# Mutations in a minibinder against mouse small nuclear ribonucleoprotein E

The target is mouse small nuclear ribonucleoprotein E: MAYRGQGQKVQKVMVQPINLIFRYLQNRSRIQVWLYEQVNMRIEGCIIGFDEYMNLVLDDAEEIHSKTKSRKQLGRIMLKGDNITLLQSVSN

The starting binder is: PITRRARTAAGAERVVDDLARNLEREEGEPFDVIQIEYLPSEESNVVILILESASGRRYWQIRYRQPLATGRDTLILRRVPRSAVKQ

Predicted complex (target, then binder):
Amino acid sequence: MAYRGQGQKVQKVMVQPINLIFRYLQNRSRIQVWLYEQVNMRIEGCIIGFDEYMNLVLDDAEEIHSKTKSRKQLGRIMLKGDNITLLQSVSN
Amino acid sequence: PITRRARTAAGAERVVDDLARNLEREEGEPFDVIQIEYLPSEESNVVILILESASGRRYWQIRYRQPLATGRDTLILRRVPRSAVKQ
Repeated sequence: MAYRGQGQKVQKVMVQPINLIFRYLQNRSRIQVWLYEQVNMRIEGCIIGFDEYMNLVLDDAEEIHSKTKSRKQLGRIMLKGDNITLLQSVSN
Repeated sequence: PITRRARTAAGAERVVDDLARNLEREEGEPFDVIQIEYLPSEESNVVILILESASGRRYWQIRYRQPLATGRDTLILRRVPRSAVKQ
């Protein structure tokens, strides 16, 4: 609850910088997604869709828990863009 | 560091592309974006991109800042060490 401005302001003003994400990461096999205020878990998957609000459709998605190192298969999911803080290529 | 300004998202994308092409010319190899970090605040939205050279030996950061009220978008390009890539 320490940071709330993200959800209100990200939707409108950030549309254009978020297209940079798609342009540069859409060709990667997998990406890892870091979530705002979630230090214990990350999402990994392949981008197959997105919109102007940084909402992402990920295929073959996995939930990765930092403490247990466990992975939970999620299949195809949509991530709400207002929770995304970092996207990173998981390249070989 | 190089500072560039962009007023719109299409302008920001064009500036990032121009910077990446200039880096390829100056450094002699292509660069890919490998990390994007989003840092919103009450004053601005900041997007930080890390570019990695094809050899994996050189890294650059683009810091894009978009004010929420008035002011112009800005981009700053600077060389960074490999340790700037978050784990």

All structures and binding outcomes here are computed, not measured.

## Asp73 to Phe

Binder Asp73, on strand 5, has no consistent partner on the target. With Phe, predicted binding is much stronger, and this mutant becomes the incumbent. Phe73 finds no lasting partner either, but the binder repositions and its Glu13 loses a salt bridge to target Arg23. The contacts don't explain the gain.

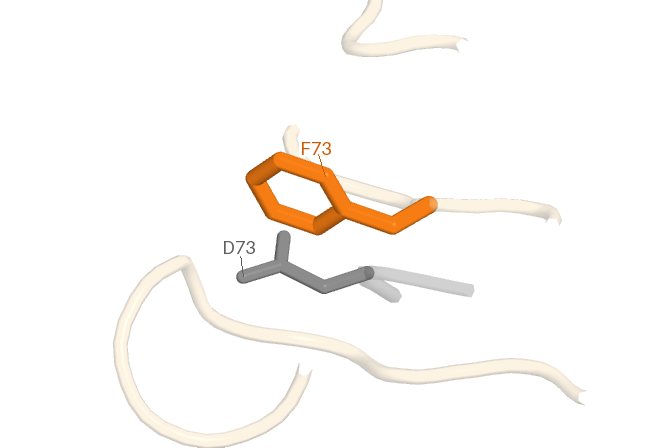
Asp73 to Phe, with the old side chain gray and the new one orange; target residues, blue in other close-ups, are too distant to appear. The close-ups each come from a single predicted structure, whose polar contacts are dashed; the text goes by what most predictions agree on, which may be fewer bonds.

## Gln35 to Tyr

Binder Gln35, on strand 2, lies against target Leu86 and hydrogen bonds to Gln88. Tyr scores far below the incumbent and is dropped. The ring touches both residues but loses the hydrogen bond, which bulk apparently cannot replace.

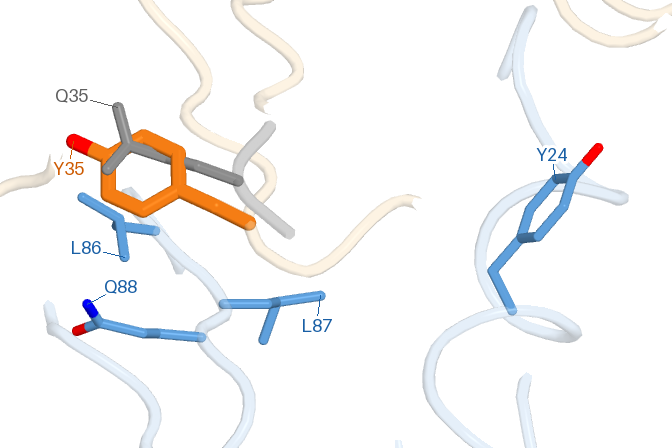
Gln35 to Tyr, with target Leu86 and Gln88.

## Lys86 to Arg

From a binder loop, Lys86 contacts target Trp34 and Leu86 and makes a backbone hydrogen bond to Gln88. Predicted binding is essentially unchanged, so Lys stays. Arg, also long and positive, makes the same contacts.

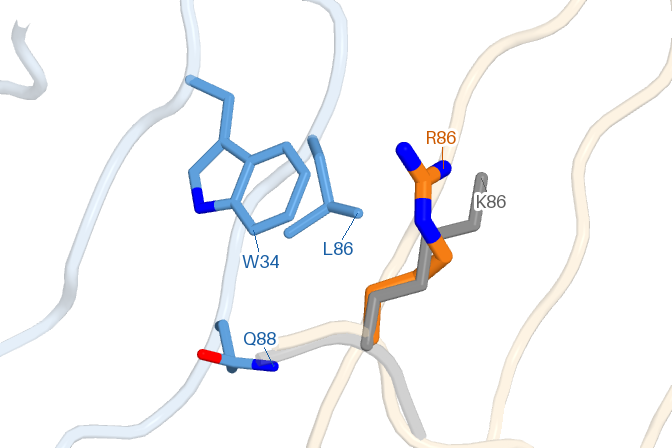
Lys86 to Arg, with target Trp34, Leu86 and Gln88.

## Tyr38 to Phe and Val47 to Asn

Binder Tyr38, on strand 2, touches target Met14, Val15 and Thr85, while Val47, on strand 3, grazes target Val15. The pair is predicted to improve binding and is carried forward. Phe38 keeps a backbone bond to target Thr85 and now meets Met54, Ile84 and Leu87; Asn47 only brushes target Gln16 and Pro17. Losing the hydroxyl may suit that hydrophobic patch, though neither mutation is tested alone.

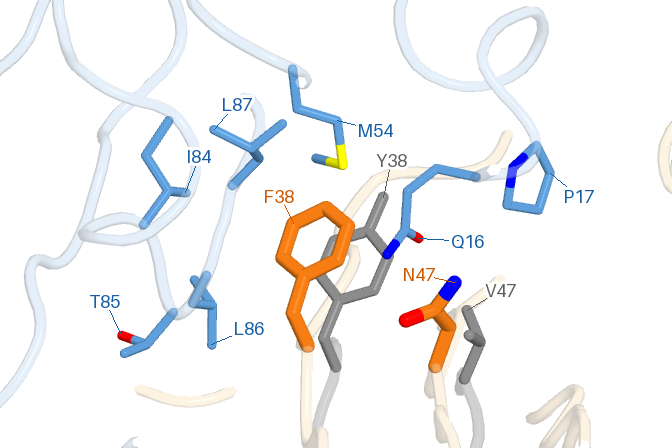
Tyr38 to Phe and Val47 to Asn, with target Pro17, Met54, Ile84 and Leu87.

## Lys86 to Asp

Binder Lys86 still rests against target Trp34 and Leu86. Asp comes out behind in the prediction and is not kept. Its contacts match those of Lys, but binder Ile34 and Gln35 lose backbone bonds to target Tyr24. Since Arg is tolerated, length or positive charge may matter.

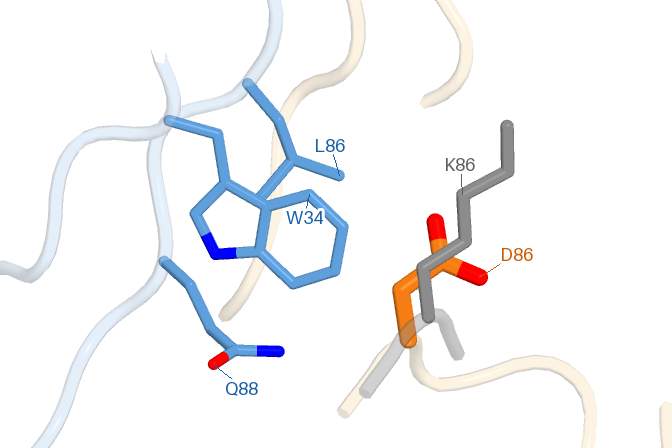
Lys86 to Asp, with target Trp34, Leu86 and Gln88.

## Gln35 to Glu, Glu37 to Gly, Pro40 to Gly and Lys86 to Arg

Binder Gln35, Glu37 and Lys86 all touch target Leu86, while Pro40 has no regular partner. This mutant is far less likely to bind, by the model, and is discarded. It cannot be placed reliably on the target. Two glycines might loosen strand 2, which pairs with the target's backbone.

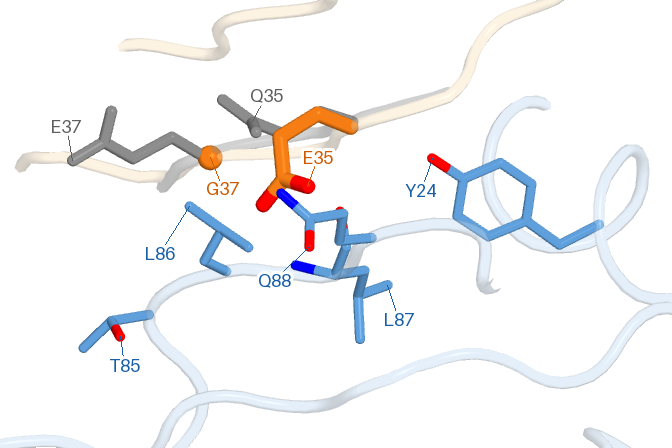
Gln35 to Glu and Glu37 to Gly, overlaid on the incumbent's pose beside target Leu86 and Gln88.

## Val33 to Ile and Glu42 to Tyr

Binder Val33, on strand 2, skims target Arg23 and Tyr24, and the binder's loop residue Glu42 makes no lasting contact. The prediction is about level, so the incumbent stands. Both replacements touch the target only lightly, probably adding little buried surface.

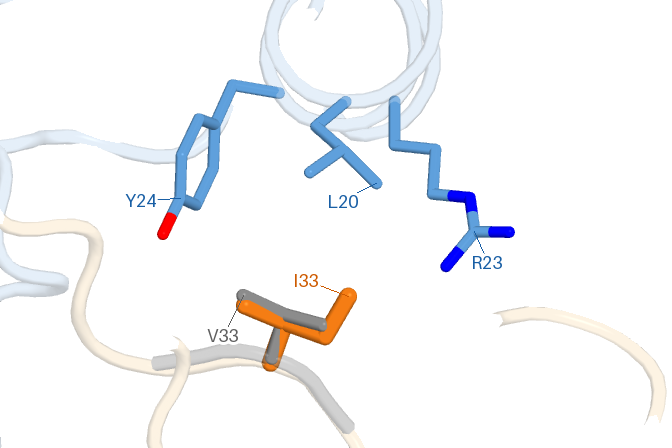
Val33 to Ile, with target Leu20, Arg23 and Tyr24.

## Glu13 to Arg and Asn47 to His

Binder Glu13, on helix 1, contacts target Asn19, and Asn47 brushes target Gln16 and Pro17. The mutant scores about even with the incumbent, which stays. The binder resettles with His47 against target Ile18 and Ile21, and Arg13 near target Arg23. Charge repulsion may offset the added packing.

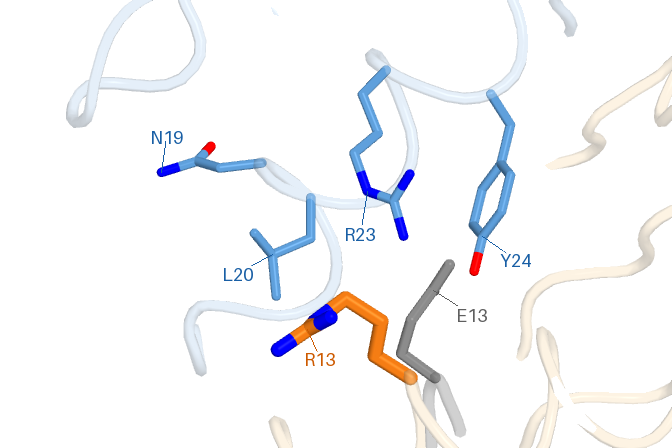
Glu13 to Arg, with target Asn19, Leu20 and Arg23.

## Ala20 to Ile, Glu37 to Gln, Tyr64 to Val and Phe73 to Tyr

Binder Glu37 touches target Leu86, and Tyr64, on strand 4, touches target Pro17. Binder Ala20 and Phe73 lack stable partners. This set comes out ahead in the prediction and becomes the incumbent.

The binder moves, bringing its Tyr73, Ala9 and Ala12 against target Ile18, which Val64 also grazes. Gln37 retains the contact with target Leu86, and Ile20 remains unengaged. Covering the hydrophobic Ile18 plausibly helps, but no single mutation can be credited.

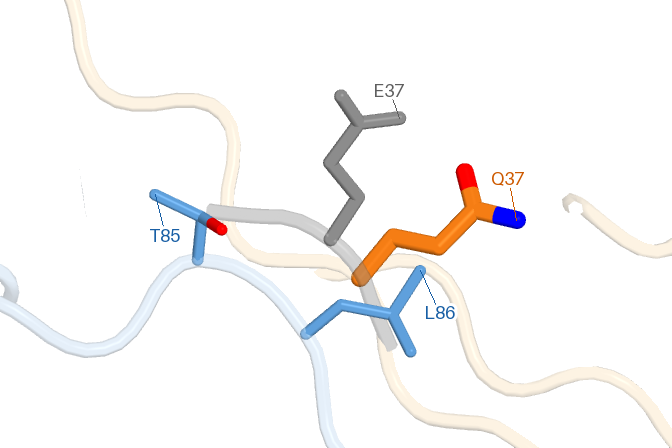
Glu37 to Gln, with target Thr85 and Leu86.

## Ile36 to Leu and Lys86 to Phe

Binder Ile36, on strand 2, nestles against Ile21 and Leu25 of the target's helix, while Lys86 meets target Trp34 and Leu86. Predicted binding is much weaker, and neither mutation is kept. Leu36 holds its contacts and adds target Phe22, but Phe86 disengages and helix 1 leaves target Ile18. Either mutation could be responsible.

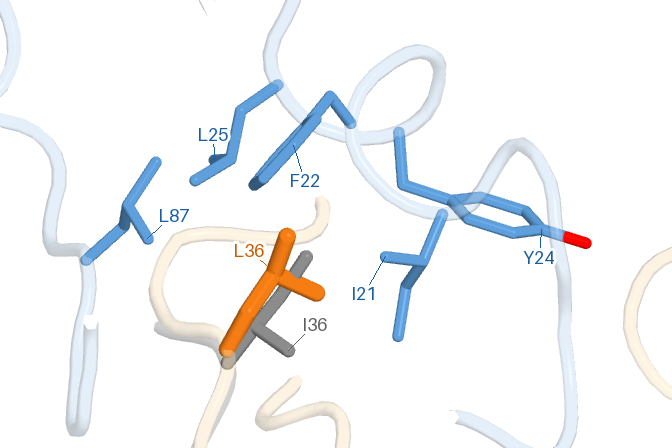
Ile36 to Leu, with target Ile21, Phe22 and Leu25.

## Ala12 to Leu, Asp32 to Asn, Phe38 to Ile and Glu42 to Asp

Binder Ala12 touches target Ile18, Asp32 forms a salt bridge with target Arg28, Phe38 covers the hydrophobic patch, and Glu42 grazes target Val13. The combination is predicted to impair binding and is dropped. Leu12, Asn32 and Asp42 hold no contacts, and Ile38 misses target Val15, Pro17, Ile21 and Leu87. Both the lost salt bridge and the reduced coverage could contribute.

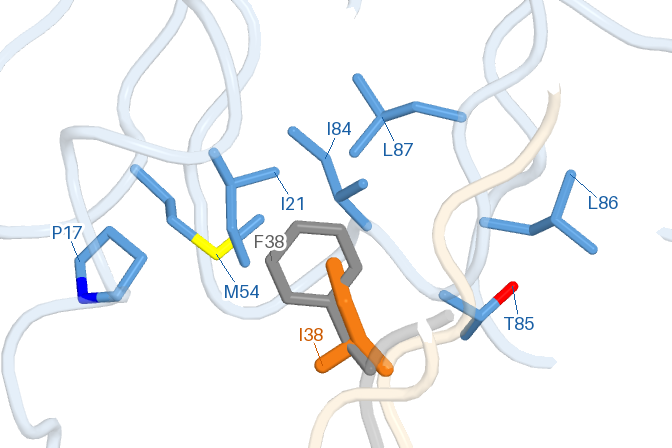
Phe38 to Ile, with target Pro17, Ile21, Met54 and Ile84.

## Ile36 to Val

Besides touching target Ile21 and Leu25, binder Ile36 pairs its backbone with target Leu87. Val scores far below the incumbent, so Ile stays. Those contacts all survive, although binder Ala9 leaves target Ile18 and Asn19. One carbon fewer may mean looser packing, but the local contacts don't explain so large a drop.

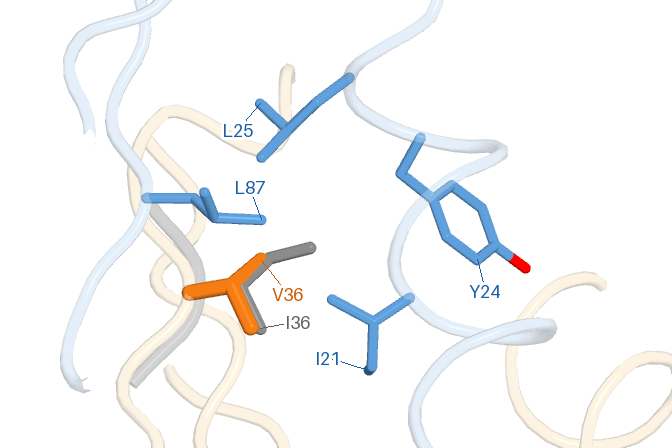
Ile36 to Val, with target Ile21, Leu25 and Leu87.

## Ile36 to Met and Gln37 to Arg

Binder Ile36 faces the target's helix, and its neighbor Gln37 lies on target Leu86. Predicted binding is weaker, and the incumbent remains. Both positions keep their partners, with Met36 adding target Leu20, while binder Ala9 and Ala12 lose target Ile18. As with Leu and Val, a different shape at position 36 may reseat the binder, though Arg37 could also matter.

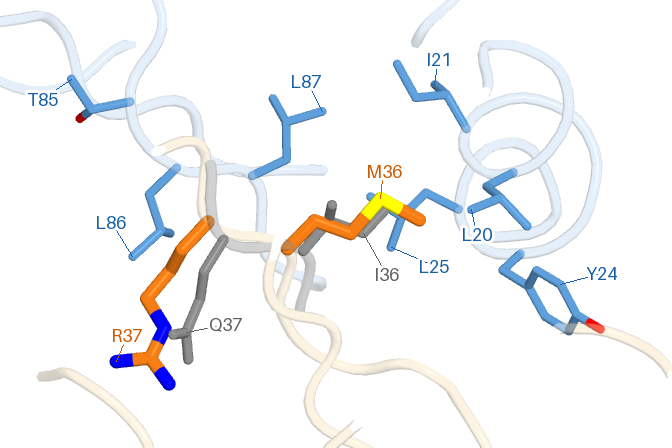
Ile36 to Met and Gln37 to Arg, with target Leu20, Ile21, Leu25 and Leu86.

## Ala9 to Glu, Val16 to Ser, Phe38 to Leu and Leu49 to Arg

Binder Ala9 meets target Ile18 and Asn19, binder Val16 and Leu49 contact target Tyr24, and Phe38 occupies the hydrophobic patch. By the model, this mutant is much less likely to bind, and it is set aside. No trustworthy arrangement emerges, perhaps because three nonpolar contact residues turn polar or charged as the ring disappears.

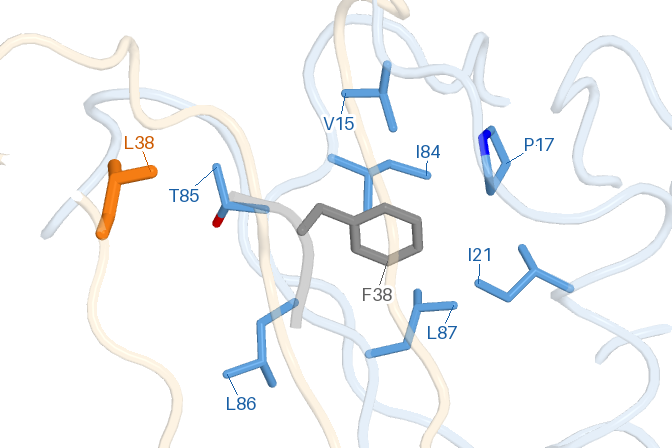
Phe38 to Leu, overlaid on the incumbent's pose near target Val15, Pro17, Ile21 and Ile84.

## Asp17 to Ala and Leu68 to Ala

Binder Asp17, on helix 1, forms a salt bridge with target Arg23 and a hydrogen bond with Tyr24. Leu68, in a binder loop, skims target Val13. The pair comes out behind in the prediction and is dropped. Both alanines make only glancing contacts, and losing Asp17's polar bonds seems the likelier cause.

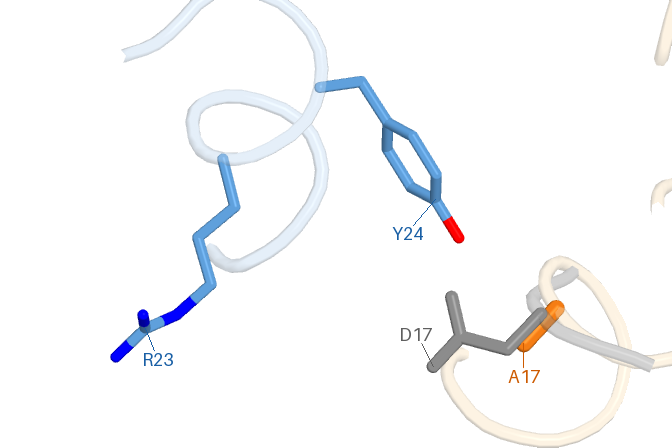
Asp17 to Ala, with target Arg23 and Tyr24.

## Glu13 to Gln, Val16 to Met, Gln35 to Tyr and Gln87 to Val

Binder Glu13 now pairs with target Arg23, Val16 touches target Tyr24, Gln35 bonds to target Gln88, and Gln87 brushes target Trp34 and Arg42. These mutations are predicted to impair binding severely, and none is retained. Met16 adds target Ile18 and Val87 stays peripheral, but the Arg23 salt bridge and Gln88 hydrogen bond vanish. Tyr35, already costly alone, may explain much of this.

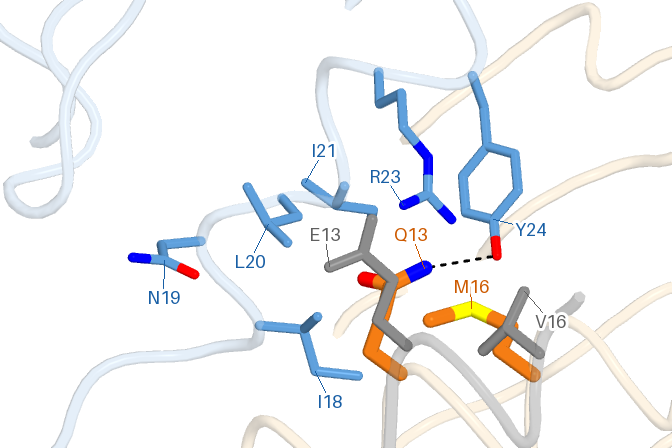
Glu13 to Gln and Val16 to Met, with target Ile18, Leu20, Arg23 and Tyr24.

## Asn47 to Ala

In the incumbent, binder Asn47 sits against target Pro17 and Ile21. With Ala, predicted binding is far weaker, so Asn stays. Ala47 scarcely reaches Ile21, and binder Phe38 loses target Val15. The position probably needs more than a methyl group, consistent with His being tolerated in an earlier pair.

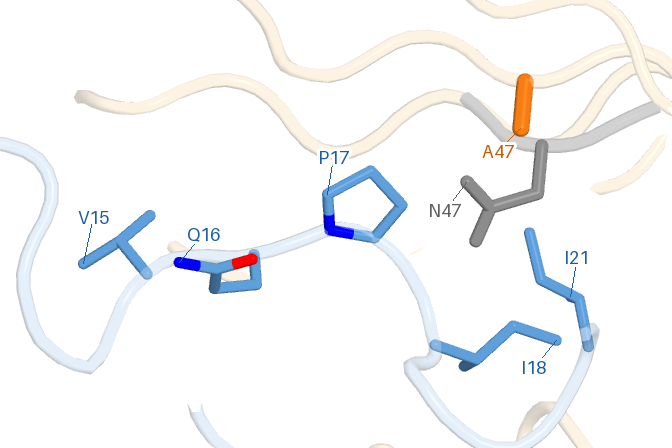
Asn47 to Ala, with target Pro17 and Ile21.

## Val33 to Arg

Binder Val33 now rests on target Tyr24 and Leu25. Arg scores below the incumbent and is dropped. It gains a backbone bond to Tyr24 but gives up that nonpolar packing and lies beside target Arg23, where like charges probably repel.

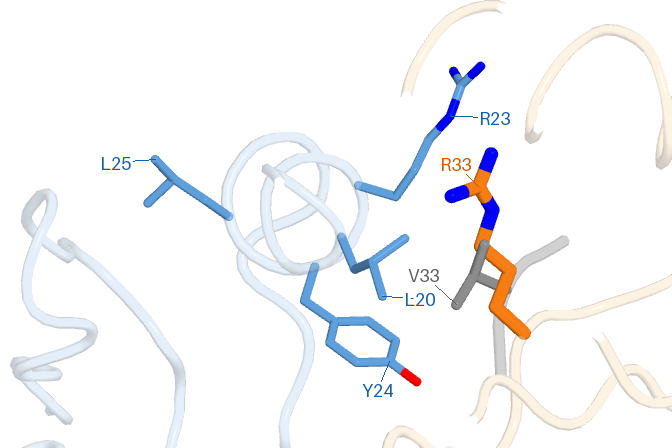
Val33 to Arg, with target Arg23, Tyr24 and Leu25.

## Gln35 to Ser and Tyr73 to Val

Binder Gln35 contacts target Leu86 and bonds to Gln88, while Tyr73 covers target Ile18. The mutant comes out behind in the prediction and is not kept. Val73 still touches Ile18, but Ser35 loses Leu86 and the hydrogen bond. Ser may be too short, although its effect isn't isolated.

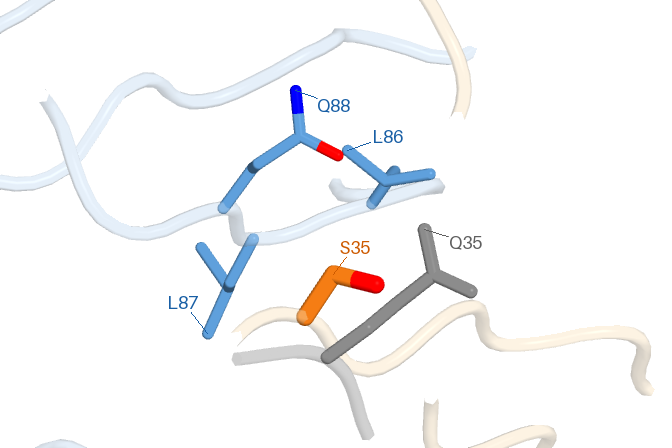
Gln35 to Ser, with target Leu86, Leu87 and Gln88.

## What the predictions favor

The best design overall carries Ala20 to Ile, Glu37 to Gln, Tyr38 to Phe, Val47 to Asn, Tyr64 to Val and Asp73 to Tyr, and its predicted binding is far stronger than the starting binder's.

Its sequence is: PITRRARTAAGAERVVDDLIRNLEREEGEPFDVIQIQFLPSEESNVNILILESASGRRYWQIRVRQPLATGRYTLILRRVPRSAVKQ

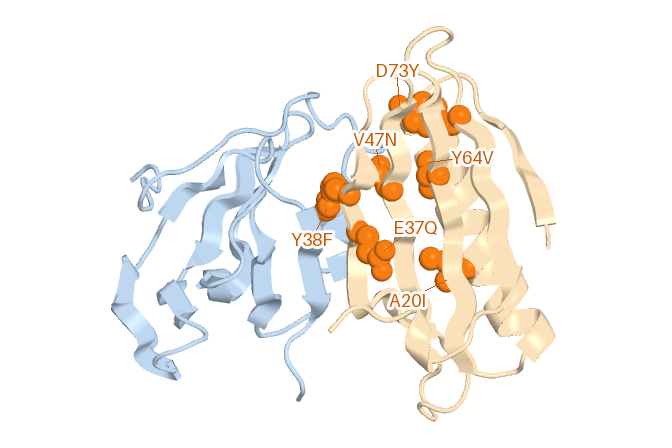
The final complex, with the target pale blue, the binder pale orange and side chains that differ from the start as orange spheres.

The predictions favor a binder strand whose residues 34, 36 and 38 pair with the backbone of target Ser89, Leu87 and Thr85. Along it, they prefer Gln35 to hydrogen bond with target Gln88, Ile36 to fit against target Ile21 and Leu25, and Phe38 to span the patch around target Met54 and Ile84. Nearby, binder position 47 appears to need enough bulk to reach target Pro17 and Ile21, and position 86 suits Lys or Arg.

Around the target's helix, the favored design covers Ile18 and Tyr24 with nonpolar surface. It sets its acidic Glu13 and Asp17 against target Arg23, and Asp32 against target Arg28, though these are only tested in combinations. By the model, avoid positive charge beside target Arg23, Tyr at binder position 35, smaller side chains at 36 or 47, and Asp at 73 or 86. Glycines in the pairing strand are also suspect.